# Fitting a nanobody to a CENP-V/GFA domain

How can a binder cover exposed hydrophobic side chains while also satisfying the charges and backbone groups among them? This site on a CENP-V/GFA domain-containing protein from Desulfuromonadales poses that problem for a nanobody. All structures and binding outcomes here are computed, with none measured in the lab.

Target sequence: MEGHFTGSCHCGEVAFEINGKVLNVVNCHCSICRKANGGVFSSFAVVPEEIFTVVKGGDSLTRYAMSDKGEKNFCSVCGAPVFNRNKLYPGIAVVPLGCFEEPARLTPQADIFCADRLPWVTPYGGSNCYDQGFDG

Starting nanobody: QVQLQESGGGLVQAGGSLRLSCAASGTIFNIDMMGWYRQAPGKEREFVATIFETLVANYADSVKGRFTISRDNAKNTVYLQMNSLKPEDTAVYYCAVFSFGGPMRSYWGQGTQVTVSS

The two are predicted to dock like this:
Amino acid sequence: MEGHFTGSCHCGEVAFEINGKVLNVVNCHCSICRKANGGVFSSFAVVPEEIFTVVKGGDSLTRYAMSDKGEKNFCSVCGAPVFNRNKLYPGIAVVPLGCFEEPARLTPQADIFCADRLPWVTPYGGSNCYDQGFDG
Amino acid sequence: QVQLQESGGGLVQAGGSLRLSCAASGTIFNIDMMGWYRQAPGKEREFVATIFETLVANYADSVKGRFTISRDNAKNTVYLQMNSLKPEDTAVYYCAVFSFGGPMRSYWGQGTQVTVSS
Repeated sequence: MEGHFTGSCHCGEVAFEINGKVLNVVNCHCSICRKANGGVFSSFAVVPEEIFTVVKGGDSLTRYAMSDKGEKNFCSVCGAPVFNRNKLYPGIAVVPLGCFEEPARLTPQADIFCADRLPWVTPYGGSNCYDQGFDG
Repeated sequence: QVQLQESGGGLVQAGGSLRLSCAASGTIFNIDMMGWYRQAPGKEREFVATIFETLVANYADSVKGRFTISRDNAKNTVYLQMNSLKPEDTAVYYCAVFSFGGPMRSYWGQGTQVTVSS
């Protein structure tokens, strides 16, 4: 998925641009993502950091370590999550689909961490529901 | 299906250099990122360096300025030049390749020992 994409937190204080190839779009069912974002699953764009730019409000981002490896970055004004990083995958930003101006342009291609999926949630990708994120 | 073969490890004195290489063979969906990770005895595996298909590299703070990652996309081979080695660099070094498109996959080598004596 290649193009120009924009997005923001809910209040508009933090905004970003993506110019290039989005590597994947996934629904994540892991319990860490559920608690970190308050949803029953989370939809993310997987993006190389070099094409992801915070163009407004970088000073209003708060970083929170979700684990010894993962961090979330959210707007200090409205609380909306804007992007996550993981120390195991340096150079990758994971951007919630809900932050995009036109999220319909980014269709989830797979569901991951399906071993943790809530039993009443139907995977979007059908047979592309993977038990882990990476086979690691 | 996908095999990773590391080479270039060994014993070296502090201040010395080693060059690791890792060739990926077999069929994989798409190699977006290749990298080196290490695990010292009693510690968790940690990131050392990664490199994208575009040749953009990322390094752990502990190795910046001493280690250089490179890749040959035609050969699906990643290299790690390790200079100014310290005893704390002693670890098993693992090659990894990542595909982020389609089914997200990672493939890992069996590791090569690097021992840095003081």

Numbering is sequential along each chain and follows no antibody scheme. Each round makes substitutions in the current lead, initially the starting nanobody, and they carry forward only where stated.

## The hydrophobic patch

Binder F100, in CDR3, lies against target L23, V46, I92 and F134, and its backbone hydrogen-bonds to target N24. How does F100A affect binding?

Predicted binding decreases. Alanine keeps only the L23 contact and the backbone bond, so it is probably too small to cover this patch.

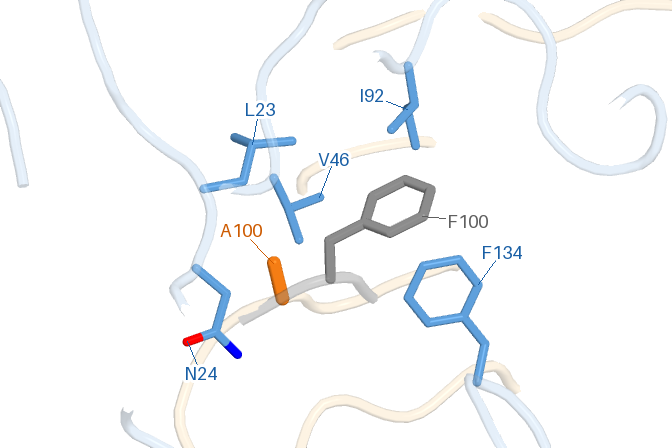
F100A with target L23, V46, I92 and F134, showing the old side chain gray, the new one orange and target residues blue. Dashes in these pictures mark polar contacts in a single prediction; some don't hold up in repeat predictions, and the text doesn't count them.

Binder F52 touches target P48, G91 and I92, beside the patch under binder F100. Is binding gained or reduced with F52I and F100E?

It is predicted to be greatly reduced, and no reliable binding arrangement emerges. Burying a charge is a plausible cause, though neither substitution is tested alone.

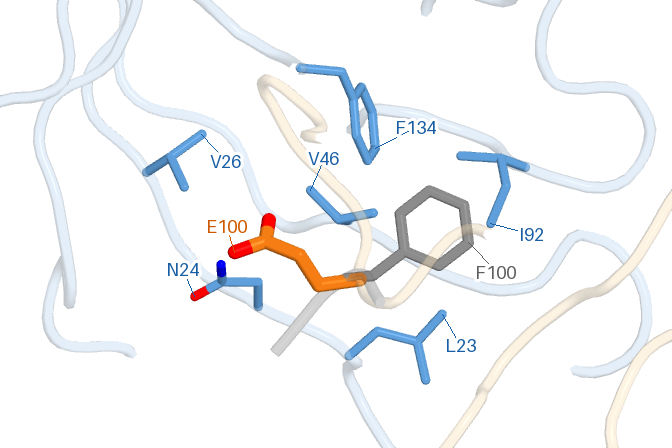
F100E, laid onto the earlier design's pose, with target L23, V46, I92 and F134.

## The polar rim and the target's tail

Binder V56 rests against target E50, and binder S106 against target F134. Would V56S with S106H compromise the hold?

Probably not; the modelled hold stays about the same. Serine hydrogen-bonds to E50, perhaps offsetting lost packing, while histidine maintains the F134 contact.

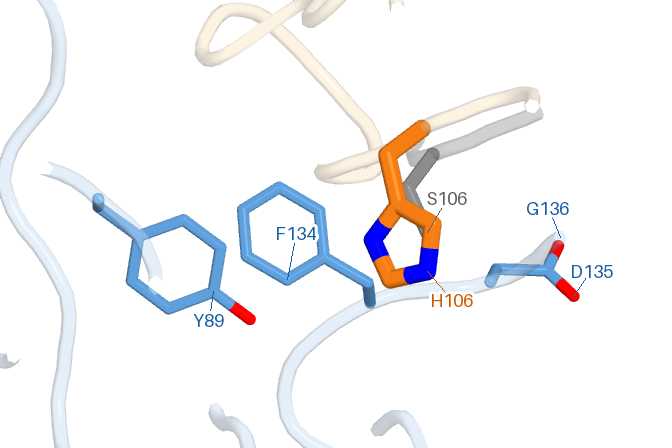
S106H with target Y89, F134 and D135.

Does V56T, replacing the same valine beside target E50, weaken binding?

No, predicted binding looks unaffected. Threonine keeps the contact and adds a hydrogen bond, which may be worth little more than the bonds to water it replaces.

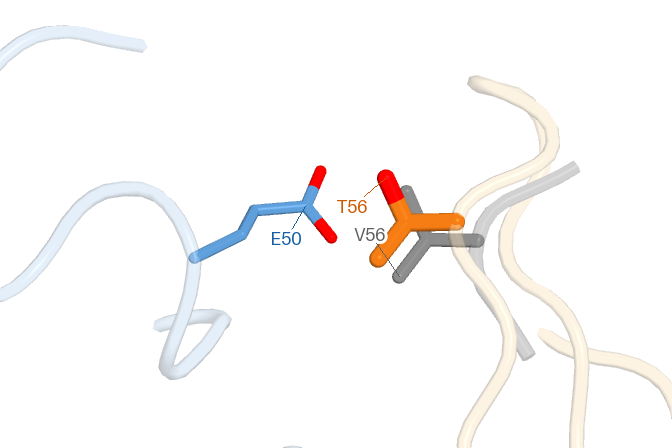
V56T with target E50.

Binder G102 makes a backbone hydrogen bond to target N24. Is it true that G102T binds more poorly than the current lead?

No, it is predicted to bind more strongly and becomes the current lead. Threonine reaches target N128, binder G101 takes over the N24 bond, and binder R105 bonds to the backbone of target D135. The loop seems to gain contact without losing its anchor.

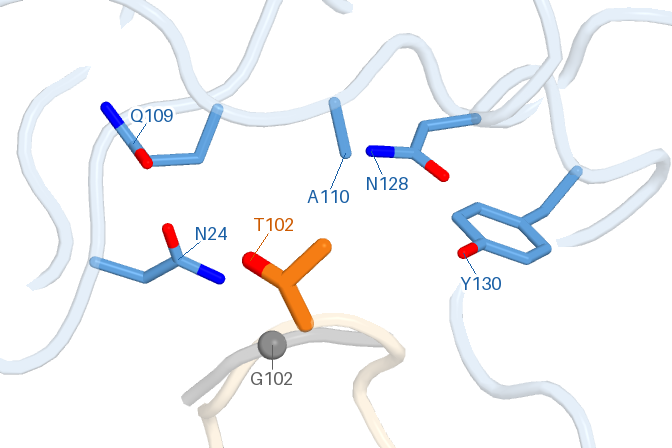
G102T with target N24, N128 and Y130.

Binder S106 contacts target F134. Does S106A deserve priority?

Not particularly; computed binding is essentially unchanged. Alanine still meets F134, suggesting that the hydroxyl is dispensable.

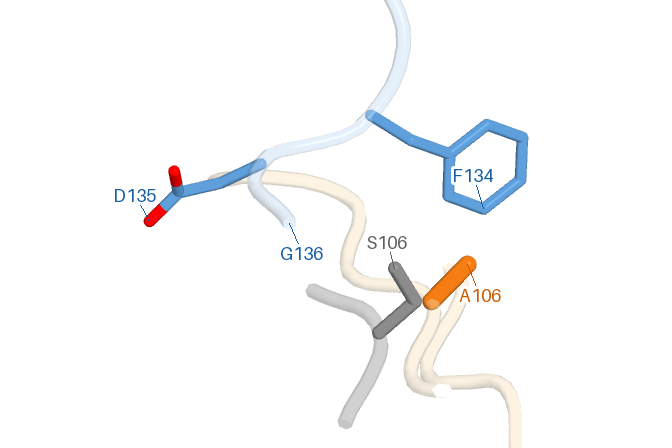
S106A with target F134, D135 and G136.

Binder R105 leans on target D135 and hydrogen-bonds to its backbone. What is the impact of R105Y?

Predicted binding is about the same. Tyrosine only grazes target F134 and G136 while neighbouring contacts shift, so the arginine appears replaceable.

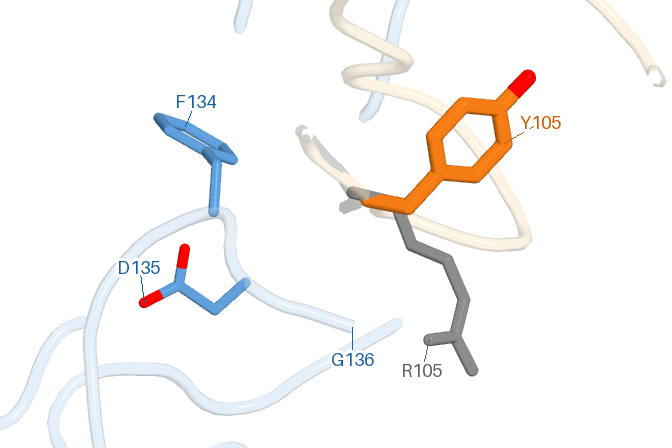
R105Y with target F134, D135 and G136.

## Along CDR3

Binder V56 meets target E50, while binder F100 covers the hydrophobic patch. Is binding gained or reduced with V56N and F100T?

Predicted binding is sharply reduced, leaving the nanobody's placement uncertain. Position 56 tolerates other polar residues, so losing the ring is the likelier cause, though this round cannot separate the two.

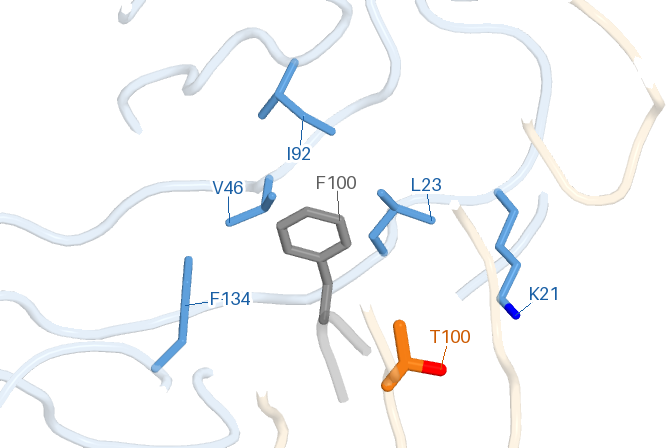
F100T with target L23, V46, I92 and F134.

Binder T102 touches target N128, and binder P103 touches target Y130 and D135. Would T102I with P103V compromise the hold?

Yes, the hold is expected to loosen. Isoleucine merely brushes Y130, valine finds no steady partner, and binder M104 and R105 lose their hydrogen bonds to D135. Either substitution could be altering the loop's shape.

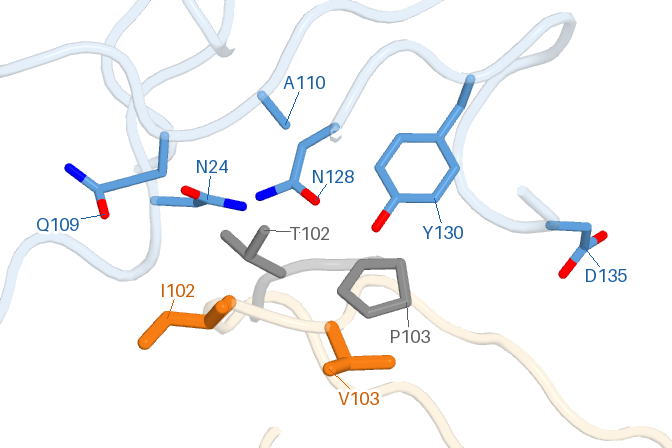
T102I and P103V with target N128, Y130 and D135.

Binder M104 nestles against target I112 and F134 and shares a backbone hydrogen bond with target D135. Does M104N weaken binding?

Yes, severely in the prediction, which yields no dependable complex. A short polar amide probably cannot replace methionine's flexible, nonpolar reach.

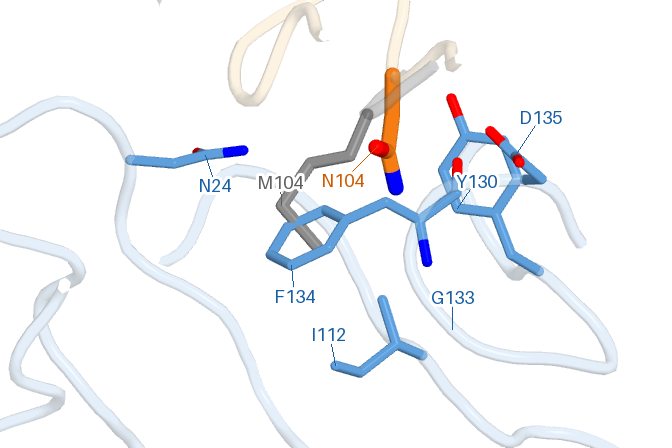
M104N with target I112, F134 and D135.

Binder G101 bonds through its backbone to target N24. Is a colleague's hunch that G101Y binds more poorly borne out?

Yes, modelled binding is weaker. Tyrosine hydrogen-bonds to target K21, but the N24 bond disappears, perhaps because it needs glycine's backbone freedom.

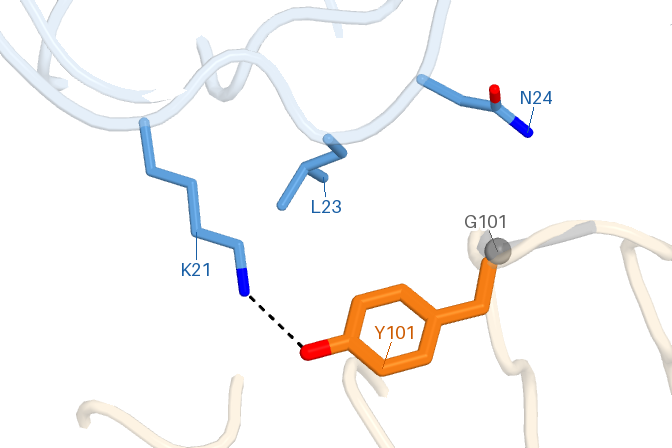
G101Y with target K21, L23 and N24.

## The target's P90 loop and the adjoining patch

Binder F52 sits against target P48, G91 and I92. Should F52Y be prioritized?

No; predicted binding falls. Tyrosine bonds to the G91 backbone but loses P48, suggesting that accommodating the hydroxyl shifts the ring unfavorably.

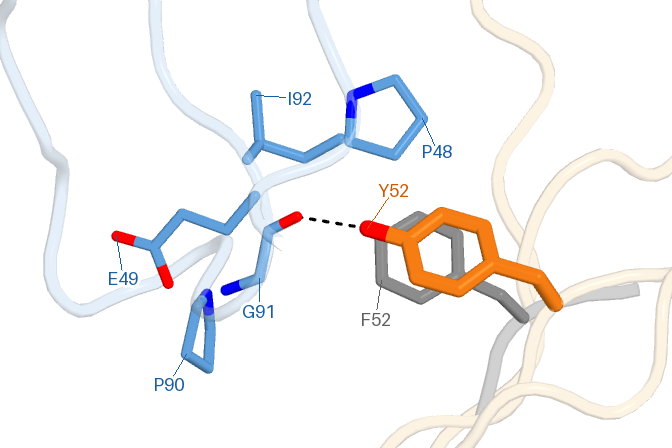
F52Y with target P48, G91 and I92.

Binder F100 spans target L23, V46, I92 and F134. What does F100H do to binding?

Computed binding drops steeply, and the nanobody cannot be placed with confidence. Histidine is aromatic, but probably too polar for this patch.

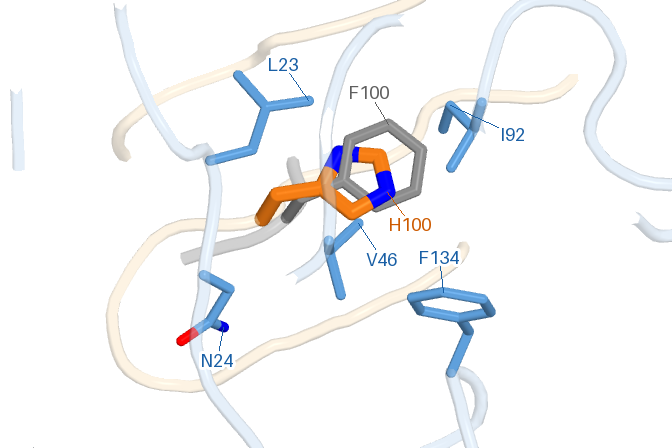
F100H with target L23, V46, I92 and F134.

Binder N58, in CDR2, touches target P90. Is binding gained or reduced with N58Y?

A gain is predicted, and N58Y joins G102T in the current lead. Tyrosine covers both target P90 and G91, whose proline ring and exposed backbone plausibly suit a flat aromatic face. Binder T54 also comes to touch target E50.

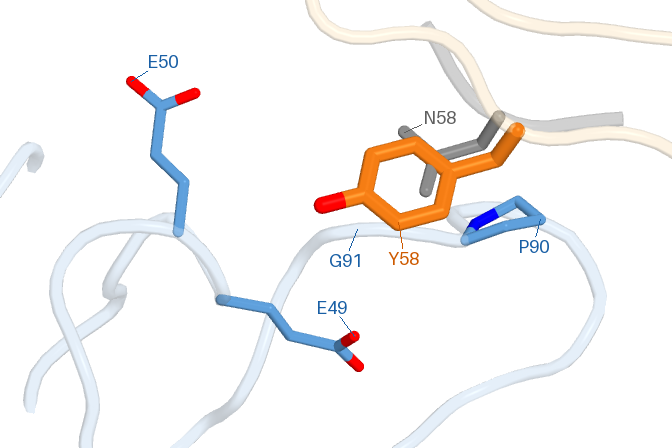
N58Y with target E50, P90 and G91.

Binder F52 now contacts target G91 and I92, and binder F100 still covers the patch. Would F52L with F100Y compromise the hold?

That is unlikely; the predicted hold tightens, and both substitutions carry forward. Tyrosine preserves the contacts at position 100, leucine only skims the target, and binder M33 reaches target I92. A smaller residue at 52 may let its neighbours settle, but neither substitution can take sole credit.

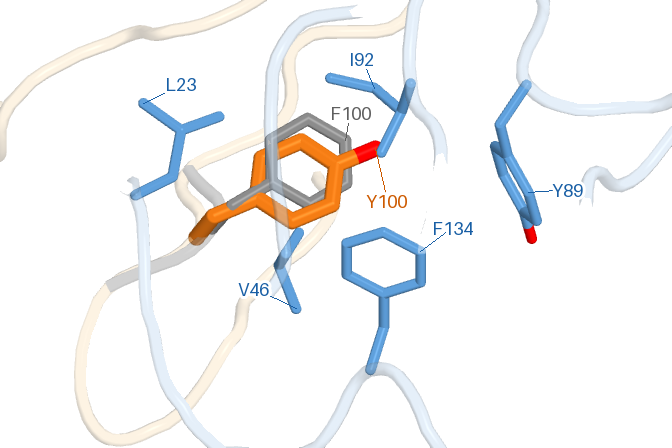
F100Y with target L23, V46, Y89, I92 and F134.

Binder Y58 lies over target P90 and G91, while binder S99 hardly reaches target F134. Does Y58W with S99G weaken binding?

Yes, by a large predicted margin. Both positions keep their partners, but binder D32 loses target L23 and binder T102 loses target N128. Extra bulk or a looser CDR3 could be responsible; the contacts do not settle it.

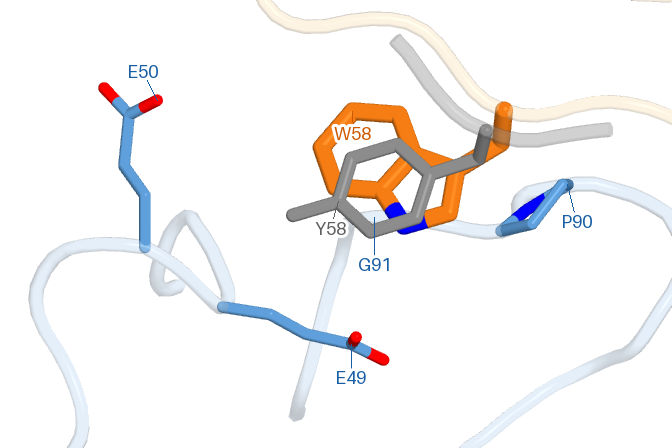
Y58W with target E50, P90 and G91.

## Beside target F134 and L23

Binder S106 rests on target F134. Is it true that S106T binds more poorly than the current lead?

Yes, it is predicted to bind far more poorly. Threonine forms a backbone hydrogen bond with F134, but binder D32, M33 and T50 lose their links to target L23, I92 and P90, respectively. Since alanine and histidine are tolerated in earlier designs, branching next to the backbone may be the difficulty.

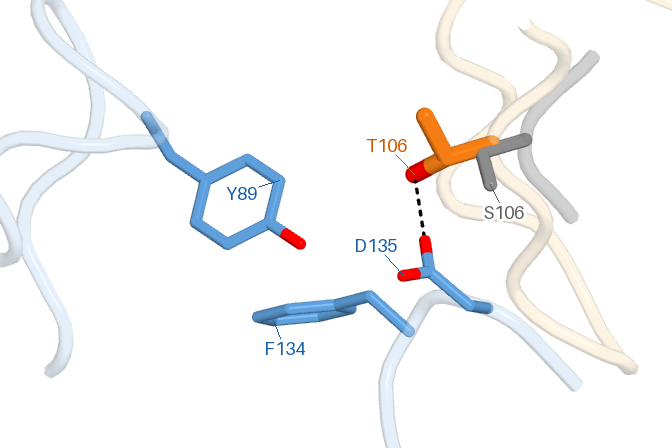
S106T with target Y89, F134 and D135.

Binder D32, in CDR1, contacts target L23. Is D32W worth prioritizing?

No; expected binding falls sharply. Tryptophan may be too bulky here, but without a trustworthy modelled complex that remains a guess.

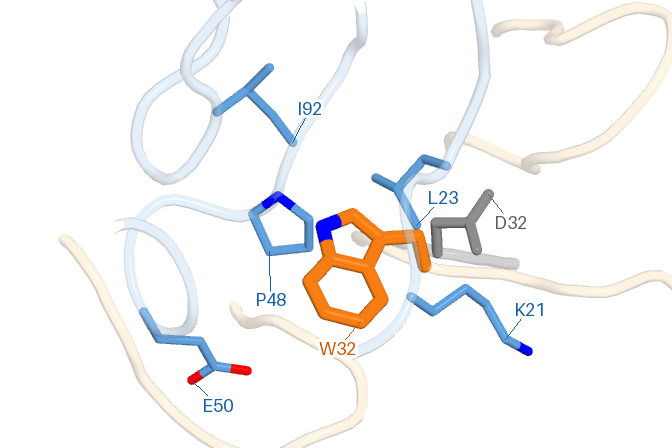
D32W with target K21, L23, P48 and I92.

## The whole interface

The best design carries F52L, N58Y, F100Y and G102T. It is predicted to bind far better than the starting nanobody, and its interface is modelled with confidence.

Final sequence: QVQLQESGGGLVQAGGSLRLSCAASGTIFNIDMMGWYRQAPGKEREFVATILETLVAYYADSVKGRFTISRDNAKNTVYLQMNSLKPEDTAVYYCAVFSYGTPMRSYWGQGTQVTVSS

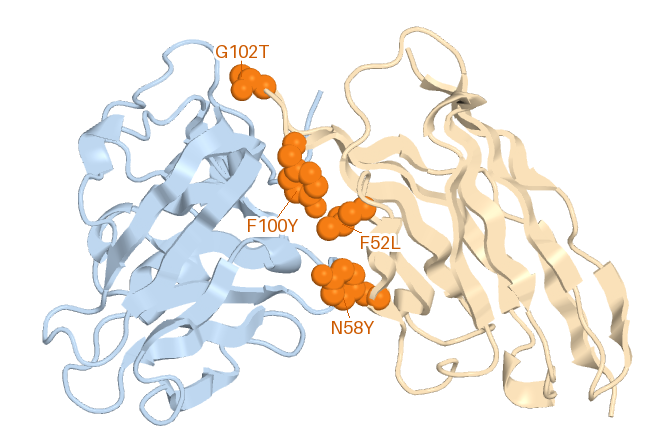
The final complex, with the target pale blue, the binder pale orange and side chains that differ from the start as orange spheres.

What does this target want from a binder? The predictions favor a large, mostly nonpolar ring at binder position 100, either phenylalanine or tyrosine (tested only alongside L52), over target L23, V46, I92 and F134. Further along CDR3, they favor glycine at 101 for the backbone bond to target N24, threonine and proline at 102 and 103 against target N128 and Y130, and methionine at 104 against target I112 and F134. In CDR2, tyrosine at 58 suits target P90 and G91.

Binder positions 56 and 105 appear more forgiving. The predictions argue against small, charged or strongly polar residues at 100, asparagine at 104, tyrosine at 52 or 101, threonine at 106 and tryptophan at 32. Overall, they favor extending close packing while preserving backbone bonds, and a new hydrogen bond alone is no sign of improvement.